# Fitting an Antibody Fv to a Bacterial VOC Family Protein

A surface that mixes acidic, basic and nonpolar side chains poses a chemical problem: a binder must cover the nonpolar patches without stranding nearby charges away from water. The target here, a bacterial VOC family protein, presented such a surface across its strands and loops. All structures and changes in binding described below were computed rather than measured.

Target sequence: MSDGIGFIGFRTDRFDSMVRLFRDLIGLEVIRETAGATWFRLGTDAELHVYADADPDHAFFTTGPVVGLRVDDVDATRARLEADGLEMLTAIERSATAAWCHFRGPDGTVLEIIGPARR

Starting Fv: VH: QVQLQQSGPRLVRPSQTLSLTCAISGDSITKSFVEWSWIRQSPSRGLEWLGRTYPRSSGDNKYAVSVESRITVNPDTSRNQFTLQLNSVTPEDTALYYCARDDFGHSYADDDLYWGQGTLVTVSS VL: QSALTQPASVSGSPGQSITISCTGTSSDVGYYSSVHWYQQHPDKAPKVLLYEVSKRPSGVSSRFSGSKSGNTASLTISGLQAEDQADYHCQSYAKNNKWVFGGGTKLTVL

A model of the two together, with the target as the first chain:
């Protein structure tokens, strides 16, 4: 079971060049791609995503690479972050088995927490 | 939990249009990084991907070359469903048709790839 | 276009291990790490057996394992049981965000 980093996300105005860097020069395996986004496998349990800057869903990725940290309970962790006065950037988003959300750290860095879909 | 419910006629005459609907519950058709596909299965050709819609703001559709001149996959966001239309059908289009959901936002789960129950469509006079 | 290549049939006796191959190209199986396997019993819809090459859904036995090397993905069934008799399909993603399936493999348990 992997702890730590579950996600690293890049927003870039140099989309094709960044994808080429990761795919061709570094040699990461592509999981999927769609218009304006490419997902790379990063070890067993993590992903590296590249988003074009035109992607409205990630327009708030403004402080460099966004690190998604694994937590056991996304709902509880989000509540603690919010109670501490940190700026929450999204609601909790869910797939069938995962939950995640984005927030700003104390220095303004955009971050993610990610974990199981359970409350 | 996500469910896909298929509906549509089971008998279609040659040269007509085959039209099937996939209704979605427990999820939104406009969810980011979710693609909605149609697949069919026949004894002679096995499983065959036909096409998909990606109804994010741009409405991005892709189709298999074998059917691209005859197929349309349309999202209907107001009814939370998507349709297959296959024009000018022949008996070779007789198959079991499936709709499918492919969620690849964060890949943590076994049910991020989910299929409908299937609809057997016969093309016969 | 080109279906992924699977053997048409394989057979084994209870307790044995068998492997089913799925060979594509550098533009599909060799390109994407998202190769899936489906199990299909007669008169039933295909059911996801393995996803992303080697990941098992909840409720799928650890007797099913997957791997990939180059342009070939492999499904291995160890400790073969009668209920494993089914059709097995592989699927990869392909260029231009499309899907491609293998031709299917009929497994017979002797």
């Amino acid at each position: 079971m992997s702890d730590g980093i579950g996600f690293i996300g890049f927003r870039t105005d140099r989309f094709d060049s960044m994808v080429r860097l990761f795919r061709d020069l570094i040699g990461l395996e592509v999981i999927r791609e769609t218009a304006g986004a490419t997902w790379f496998r990063l070890g067993t349990d993590a992903e590296l995503h590249v988003y074009a800057d035109a992607d409205p869903d990630h327009a708030f990725f403004t402080t460099g690479p966004v690190v998604g940290l694994r937590v056991d309970d996304v709902d509880a962790t989000r509540a603690r972050l919010e109670a501490d006065g940190l700026e929450m950037l999204t609601a909790i988003e869910r797939s069938a088995t995962a939950a995640w959300c984005h927030f700003r750290g104390p220095d303004g860095t955009v971050l993610e927490i990610i974990g199981p879909a359970r409350r | 939990q996500v469910q896909l419910q298929q509906s549509g006629p089971r008998l279609v005459r040659p040269s007509q249009t085959l039209s099937l609907t996939c209704a979605i519950s427990g999820d939104s058709i406009t969810k980011s990084f979710v693609e909605w596909s149609w697949i069919r299965q026949s004894p002679s050709r096995g499983l065959e991907w036909l096409g998909r819609t990606y109804p994010r703001s741009s409405g991005d559709n892709k189709y298999a070359v074998s059917v691209e001149s005859r197929i349309t996959v349309n999202p209907d966001t107001s009814r939370n469903q998507f349709t297959l239309q296959l024009n000018s059908v022949t008996p070779e289009d007789t198959a079991l048709y499936y709709c499918a959901r492919d969620d690849f936002g964060h890949s943590y789960a076994d049910d991020d790839l989910y299929w409908g129950q299937g609809t057997l469509v016969t093309v016969s006079s | 276009q080109s279906a992924l290549t699977q053997p048409a049939s394989v057979s084994g006796s209870p307790g044995q291990s068998i492997t089913i191959s799925c060979t594509g190209t550098s533009s599909d199986v060799g390109y994407y790490s998202s190769v899936h396997w489906y199990q299909q019993h007669p008169d039933k819809a295909p059911k996801v057996l393995l996803y992303e090459v080697s990941k098992r859904p909840s409720g799928v036995s650890s007797r099913f394992s997957g791997s990939k090397s180059g342009n070939t993905a492999s499904l291995t069934i160890s400790g073969l049981q009668a209920e494993d008799q089914a059709d097995y399909h592989c699927q990869s993603y392909a260029k231009n965000n499309k899907w491609v399936f293998g031709g299917g493999t009929k497994l017979t348990v002797l």

HC and LC mark the binder's heavy and light chains, and unprefixed residues belong to the target. Numbering is sequential along each chain and follows no antibody convention. Each trial modified the current lead, initially the starting Fv, and was compared with it.

## 1. HC G105S

HC G105S emerged as a winner for predicted binding. The glycine in CDR-H3 had only grazed target W39, E47 and H49, whereas serine rested against W100, and HC D112 gained a hydrogen bond to the A96 backbone. A small side chain may have filled space while steadying the loop. The substitution was carried forward.

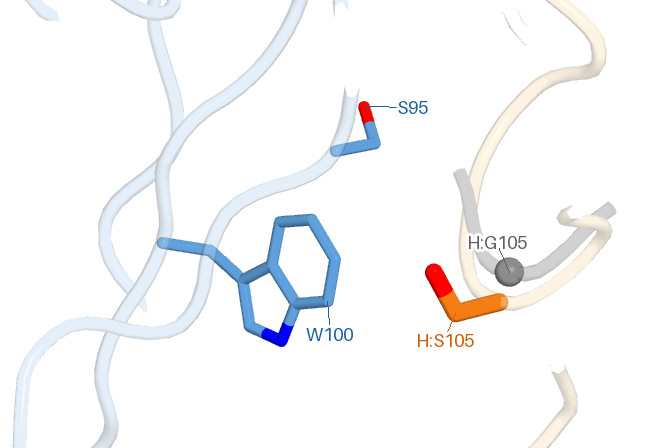
HC G105S is shown near target S95 and W100, with the old side chain gray, the new one orange and target residues blue. Dashes in these pictures mark polar contacts in a single prediction; the description keeps to bonds found in a majority of the models.

## 2. HC A109W and LC S33I

With HC A109W and LC S33I, engagement was predicted to be greatly enhanced. LC I33 kept serine's backbone-to-backbone hydrogen bond with V30 and traded another bond to that backbone for packing against E29, I31 and R41, whose aliphatic portions plausibly suited isoleucine. HC W109 only brushed T97, against which alanine had packed. Both substitutions were retained, their separate contributions unresolved.

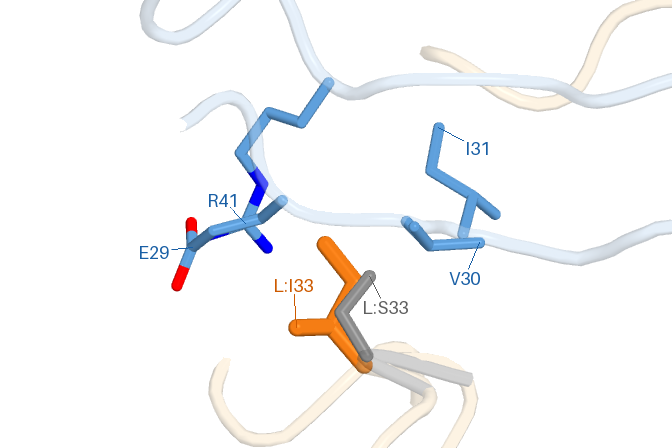
LC S33I is shown with target E29, V30, I31 and R41.

## 3. HC D102E and LC Y32K

The combination of HC D102E and LC Y32K sharply reduced predicted affinity and was discarded. HC D102 had formed a salt bridge with target R32, while LC Y32 had lain against V30, R32 and E33, hydrogen bonding to the last. The variant could not be placed reliably, so its contacts remained unknown.

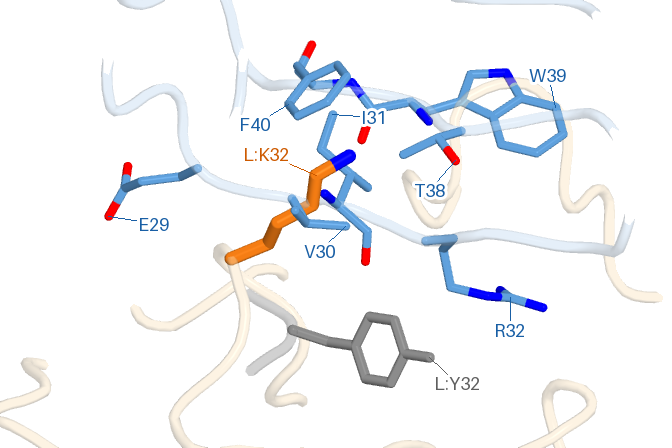
LC Y32K is overlaid on the earlier design's pose, beside target E29, V30, I31, R32 and W39.

## 4. LC S34L

When LC S34L was modeled, the complex was destabilized, and serine stayed. Both residues touched target R32, but only serine hydrogen bonded to the I31 backbone, suggesting that this strand favored a small polar partner. Elsewhere, HC F104 lost its backbone hydrogen bond to W39, although HC W109 reached I114.

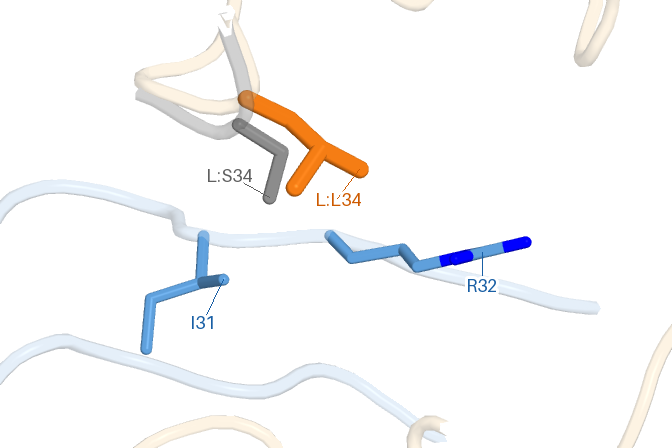
LC S34L is shown beside target I31 and R32.

## 5. HC Y114D and LC I33R

Evaluating HC Y114D with LC I33R suggested far poorer predicted binding, and neither was kept. HC Y114 had made no persistent target contact, while LC I33 had nestled against E29, I31 and R41. Arginine might have been repelled by R41, but without a dependable model of the complex this remained conjecture.

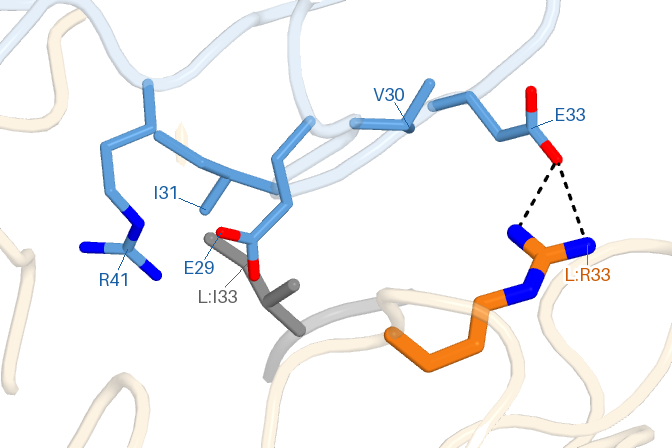
LC I33R is shown among target E29, V30, I31, E33 and R41.

## 6. HC D110Q and LC Y93E

For HC D110Q with LC Y93E, computed binding strength fell below that of the current lead, which stood. Glutamine preserved the aspartate's contact with T97. In CDR-L3, glutamate still lay against target R32 and replaced tyrosine's hydrogen bond with a salt bridge, which perhaps failed to compensate for the missing ring.

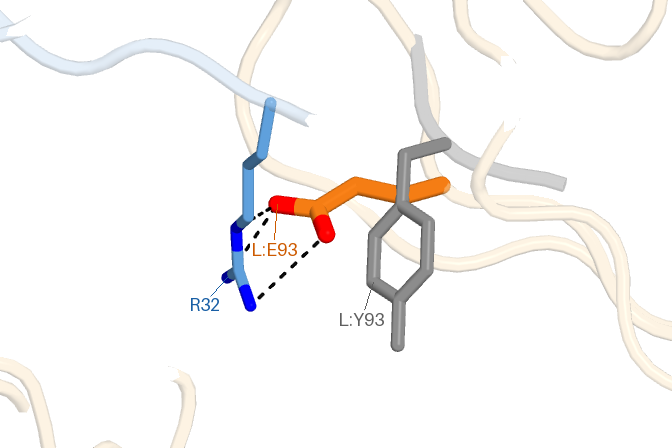
LC Y93E is shown with target R32.

## 7. HC D110Y and LC E52W

HC D110Y with LC E52W was roughly neutral for predicted binding and was not adopted. Contact with T97 faded at HC 110. Tryptophan at LC 52 met I31 and removed an acid from the vicinity of E47, but surrendered a salt bridge and backbone hydrogen bond to R41. LC K55 also paired with D45, so gains and losses may have canceled.

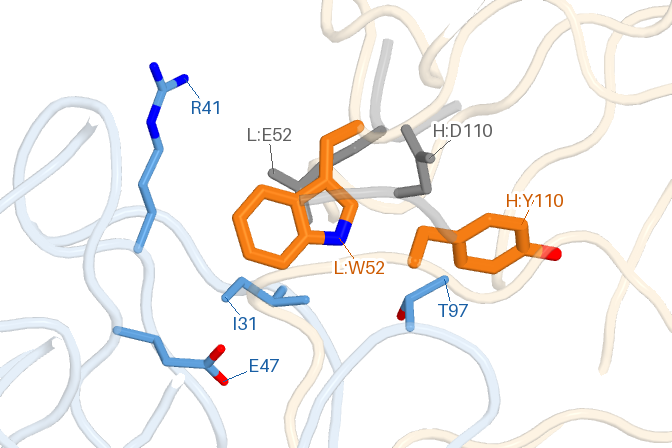
LC E52W and HC D110Y are shown with target I31, R41, E47 and T97.

## 8. HC K31T and HC S32R

Once the binder took on HC K31T and HC S32R, its expected engagement was impaired, and both were dropped. In CDR-H1, threonine lost lysine's hydrogen bond to the R94 backbone. Arginine replaced serine's bond to D57 with bonds to the D57 backbone and H58. These may have been outweighed by losses elsewhere, including the salt bridge from HC E35 to target R32.

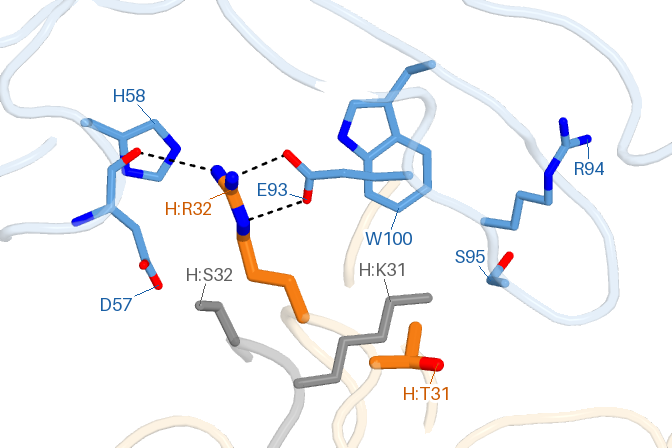
HC S32R and HC K31T are shown near target D57, H58, R94 and S95.

## 9. HC Y108R and LC I33Y

HC Y108R with LC I33Y was an affinity-reducing change in the model and was set aside. HC Y108 had packed against R70 and I114, whereas arginine found no lasting partner, possibly because R70 shared its charge. Tyrosine at LC 33 hydrogen bonded to R41 but lost isoleucine's contact with I31, and neighboring LC S34 lost its bond to the I31 backbone.

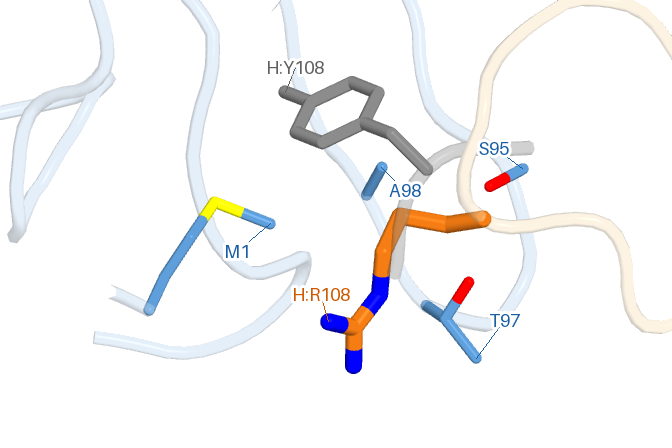
HC Y108R is shown with the old binder overlaid on the new pose, near target M1, S95, T97 and A98.

## 10. LC Y93R

When LC Y93R was modeled, the complex was strongly destabilized, so tyrosine remained. Arginine still contacted target R32, but put a positive charge where tyrosine had offered a hydrogen bond. Repulsion probably contributed, and the salt bridge from LC E52 to R41 also disappeared.

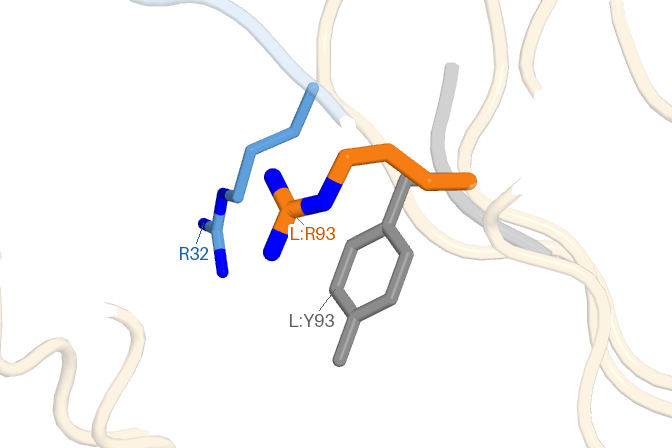
LC Y93R is shown beside target R32.

## 11. HC Y108D and LC N97L

Assessment of HC Y108D with LC N97L pointed to much poorer predicted binding, leaving the current lead unchanged. Aspartate gave up tyrosine's packing against R70 and I114 and sat near the like-charged E47, a plausible double penalty. Leucine settled against E33, T34 and A35, where asparagine had made only glancing contact, while HC F104 and LC E52 lost backbone hydrogen bonds.

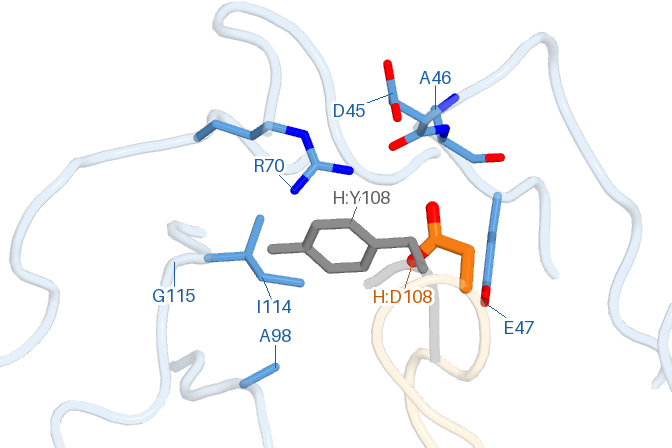
HC Y108D is shown among target D45, E47, R70, A98 and I114.

## 12. HC F104W and LC N97W

With HC F104W and LC N97W, predicted binding was far weaker than for the current lead, and the pair was rejected. HC F104 had fitted against R32, T34 and W39, its backbone bonding to W39, while LC N97 had skimmed E33 and T34. Either tryptophan may have been too bulky, but no trustworthy structure emerged to show this.

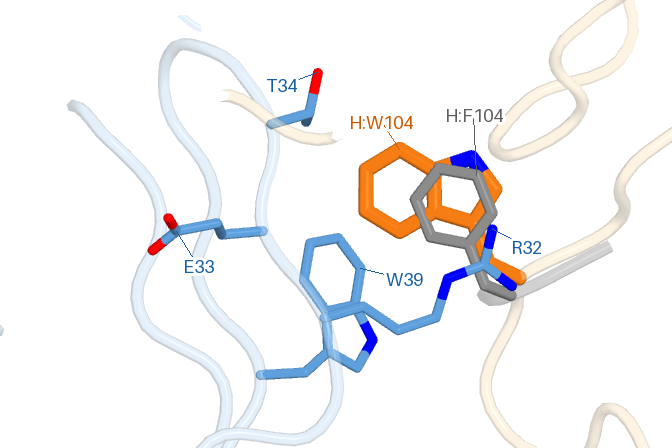
HC F104W is shown with target R32, E33, T34 and W39.

## 13. LC Y93D

LC Y93D lost heavily in predicted binding and was not retained. Aspartate formed a salt bridge with target R32 but lacked tyrosine's packing, and LC E52 lost its backbone hydrogen bond to R41. Since both charges had now fared badly here, the position seemed to favor a neutral aromatic ring against the arginine.

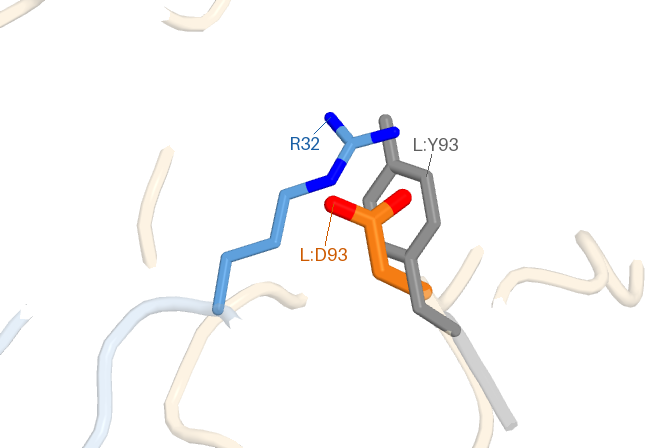
LC Y93D is shown next to target R32.

## 14. HC H106R and LC I33S

With HC H106R and LC I33S, engagement was predicted to be roughly preserved, and the current lead stood. Arginine kept histidine's contacts with F7, W100 and I114 and added a salt bridge to E112. The restored serine gave up packing against I31 and R41, and LC E52 lost its bonds to R41. The substitutions may have offset each other, or each may have mattered little.

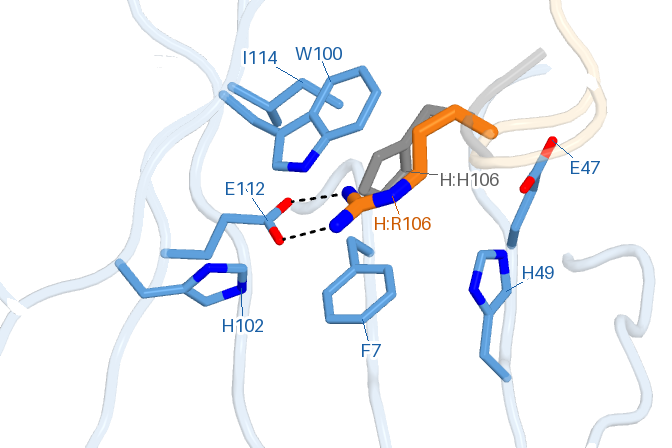
HC H106R is shown among target F7, W100, E112 and I114.

## 15. HC Y108F and HC D111P

HC Y108F with HC D111P enhanced predicted affinity, and both were kept. Phenylalanine retained tyrosine's contacts with R70 and I114, added G6, D45 and E47, and hydrogen bonded to E47 through its backbone. Proline scarcely reached T97, but replaced an aspartate without steady contacts and may have stiffened CDR-H3. New contacts also joined HC Y54 to T34, HC R56 to D55 and HC W109 to R70. Neither substitution could be credited alone.

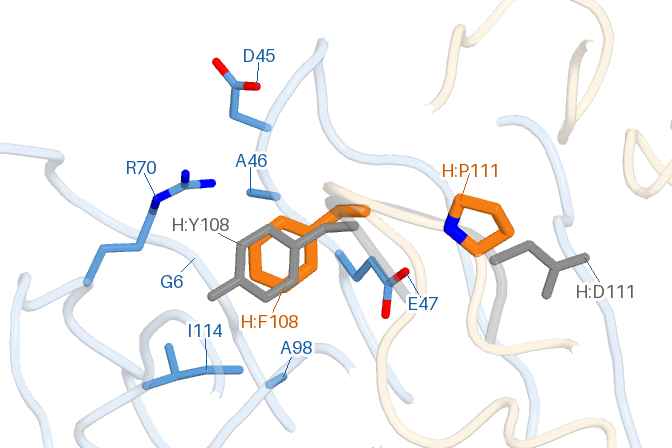
HC Y108F and HC D111P are shown with target G6, D45, E47, R70 and I114.

## The final design and the target's preferences

The best design combined HC G105S, HC Y108F, HC A109W, HC D111P and LC S33I. It was predicted to bind far better than the starting Fv, and its interface was modeled with confidence.

Final Fv: VH: QVQLQQSGPRLVRPSQTLSLTCAISGDSITKSFVEWSWIRQSPSRGLEWLGRTYPRSSGDNKYAVSVESRITVNPDTSRNQFTLQLNSVTPEDTALYYCARDDFSHSFWDPDLYWGQGTLVTVSS VL: QSALTQPASVSGSPGQSITISCTGTSSDVGYYISVHWYQQHPDKAPKVLLYEVSKRPSGVSSRFSGSKSGNTASLTISGLQAEDQADYHCQSYAKNNKWVFGGGTKLTVL

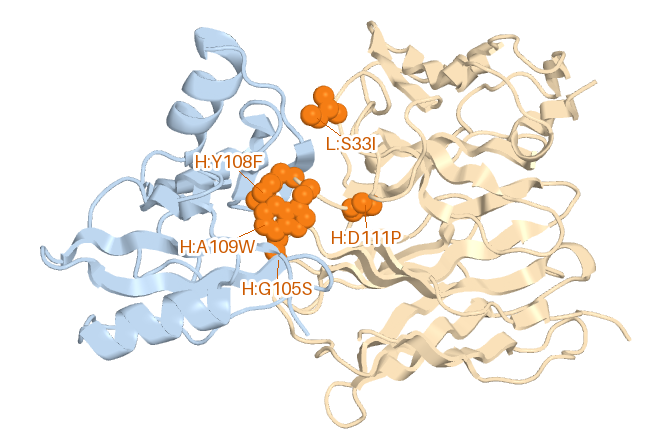
The final complex is shown with the target pale blue, the binder pale orange and side chains that differ from the start as orange spheres.

The predictions favored a CDR-H3 rich in rings: HC F104 against R32, T34 and W39, HC F108 against R70 and I114, and HC W109 across R70, T97, A98, G115 and P116. Beside W100, serine at HC 105 was the only gain isolated by a single substitution, while HC 106 appeared to accept histidine or arginine.

Around target R32, the favored arrangement combined two acids, HC E35 and HC D102, with aromatic packing that included LC Y32 and LC Y93. The adjoining residues appeared to suit aliphatic LC I33 and small, hydrogen-bonding LC S34. At the target's loops, HC K31 engaged R94, HC S32 engaged D57, and HC R56 bridged D55 and D57.

The predictions argued most directly against either charge at LC 93 and leucine at LC 34. Paired substitutions cautioned, less conclusively, against charge at HC 108, arginine or tyrosine at LC 33, and extra bulk at HC 104. Overall, they favored close packing and intact backbone hydrogen bonds over new salt bridges gained at their expense.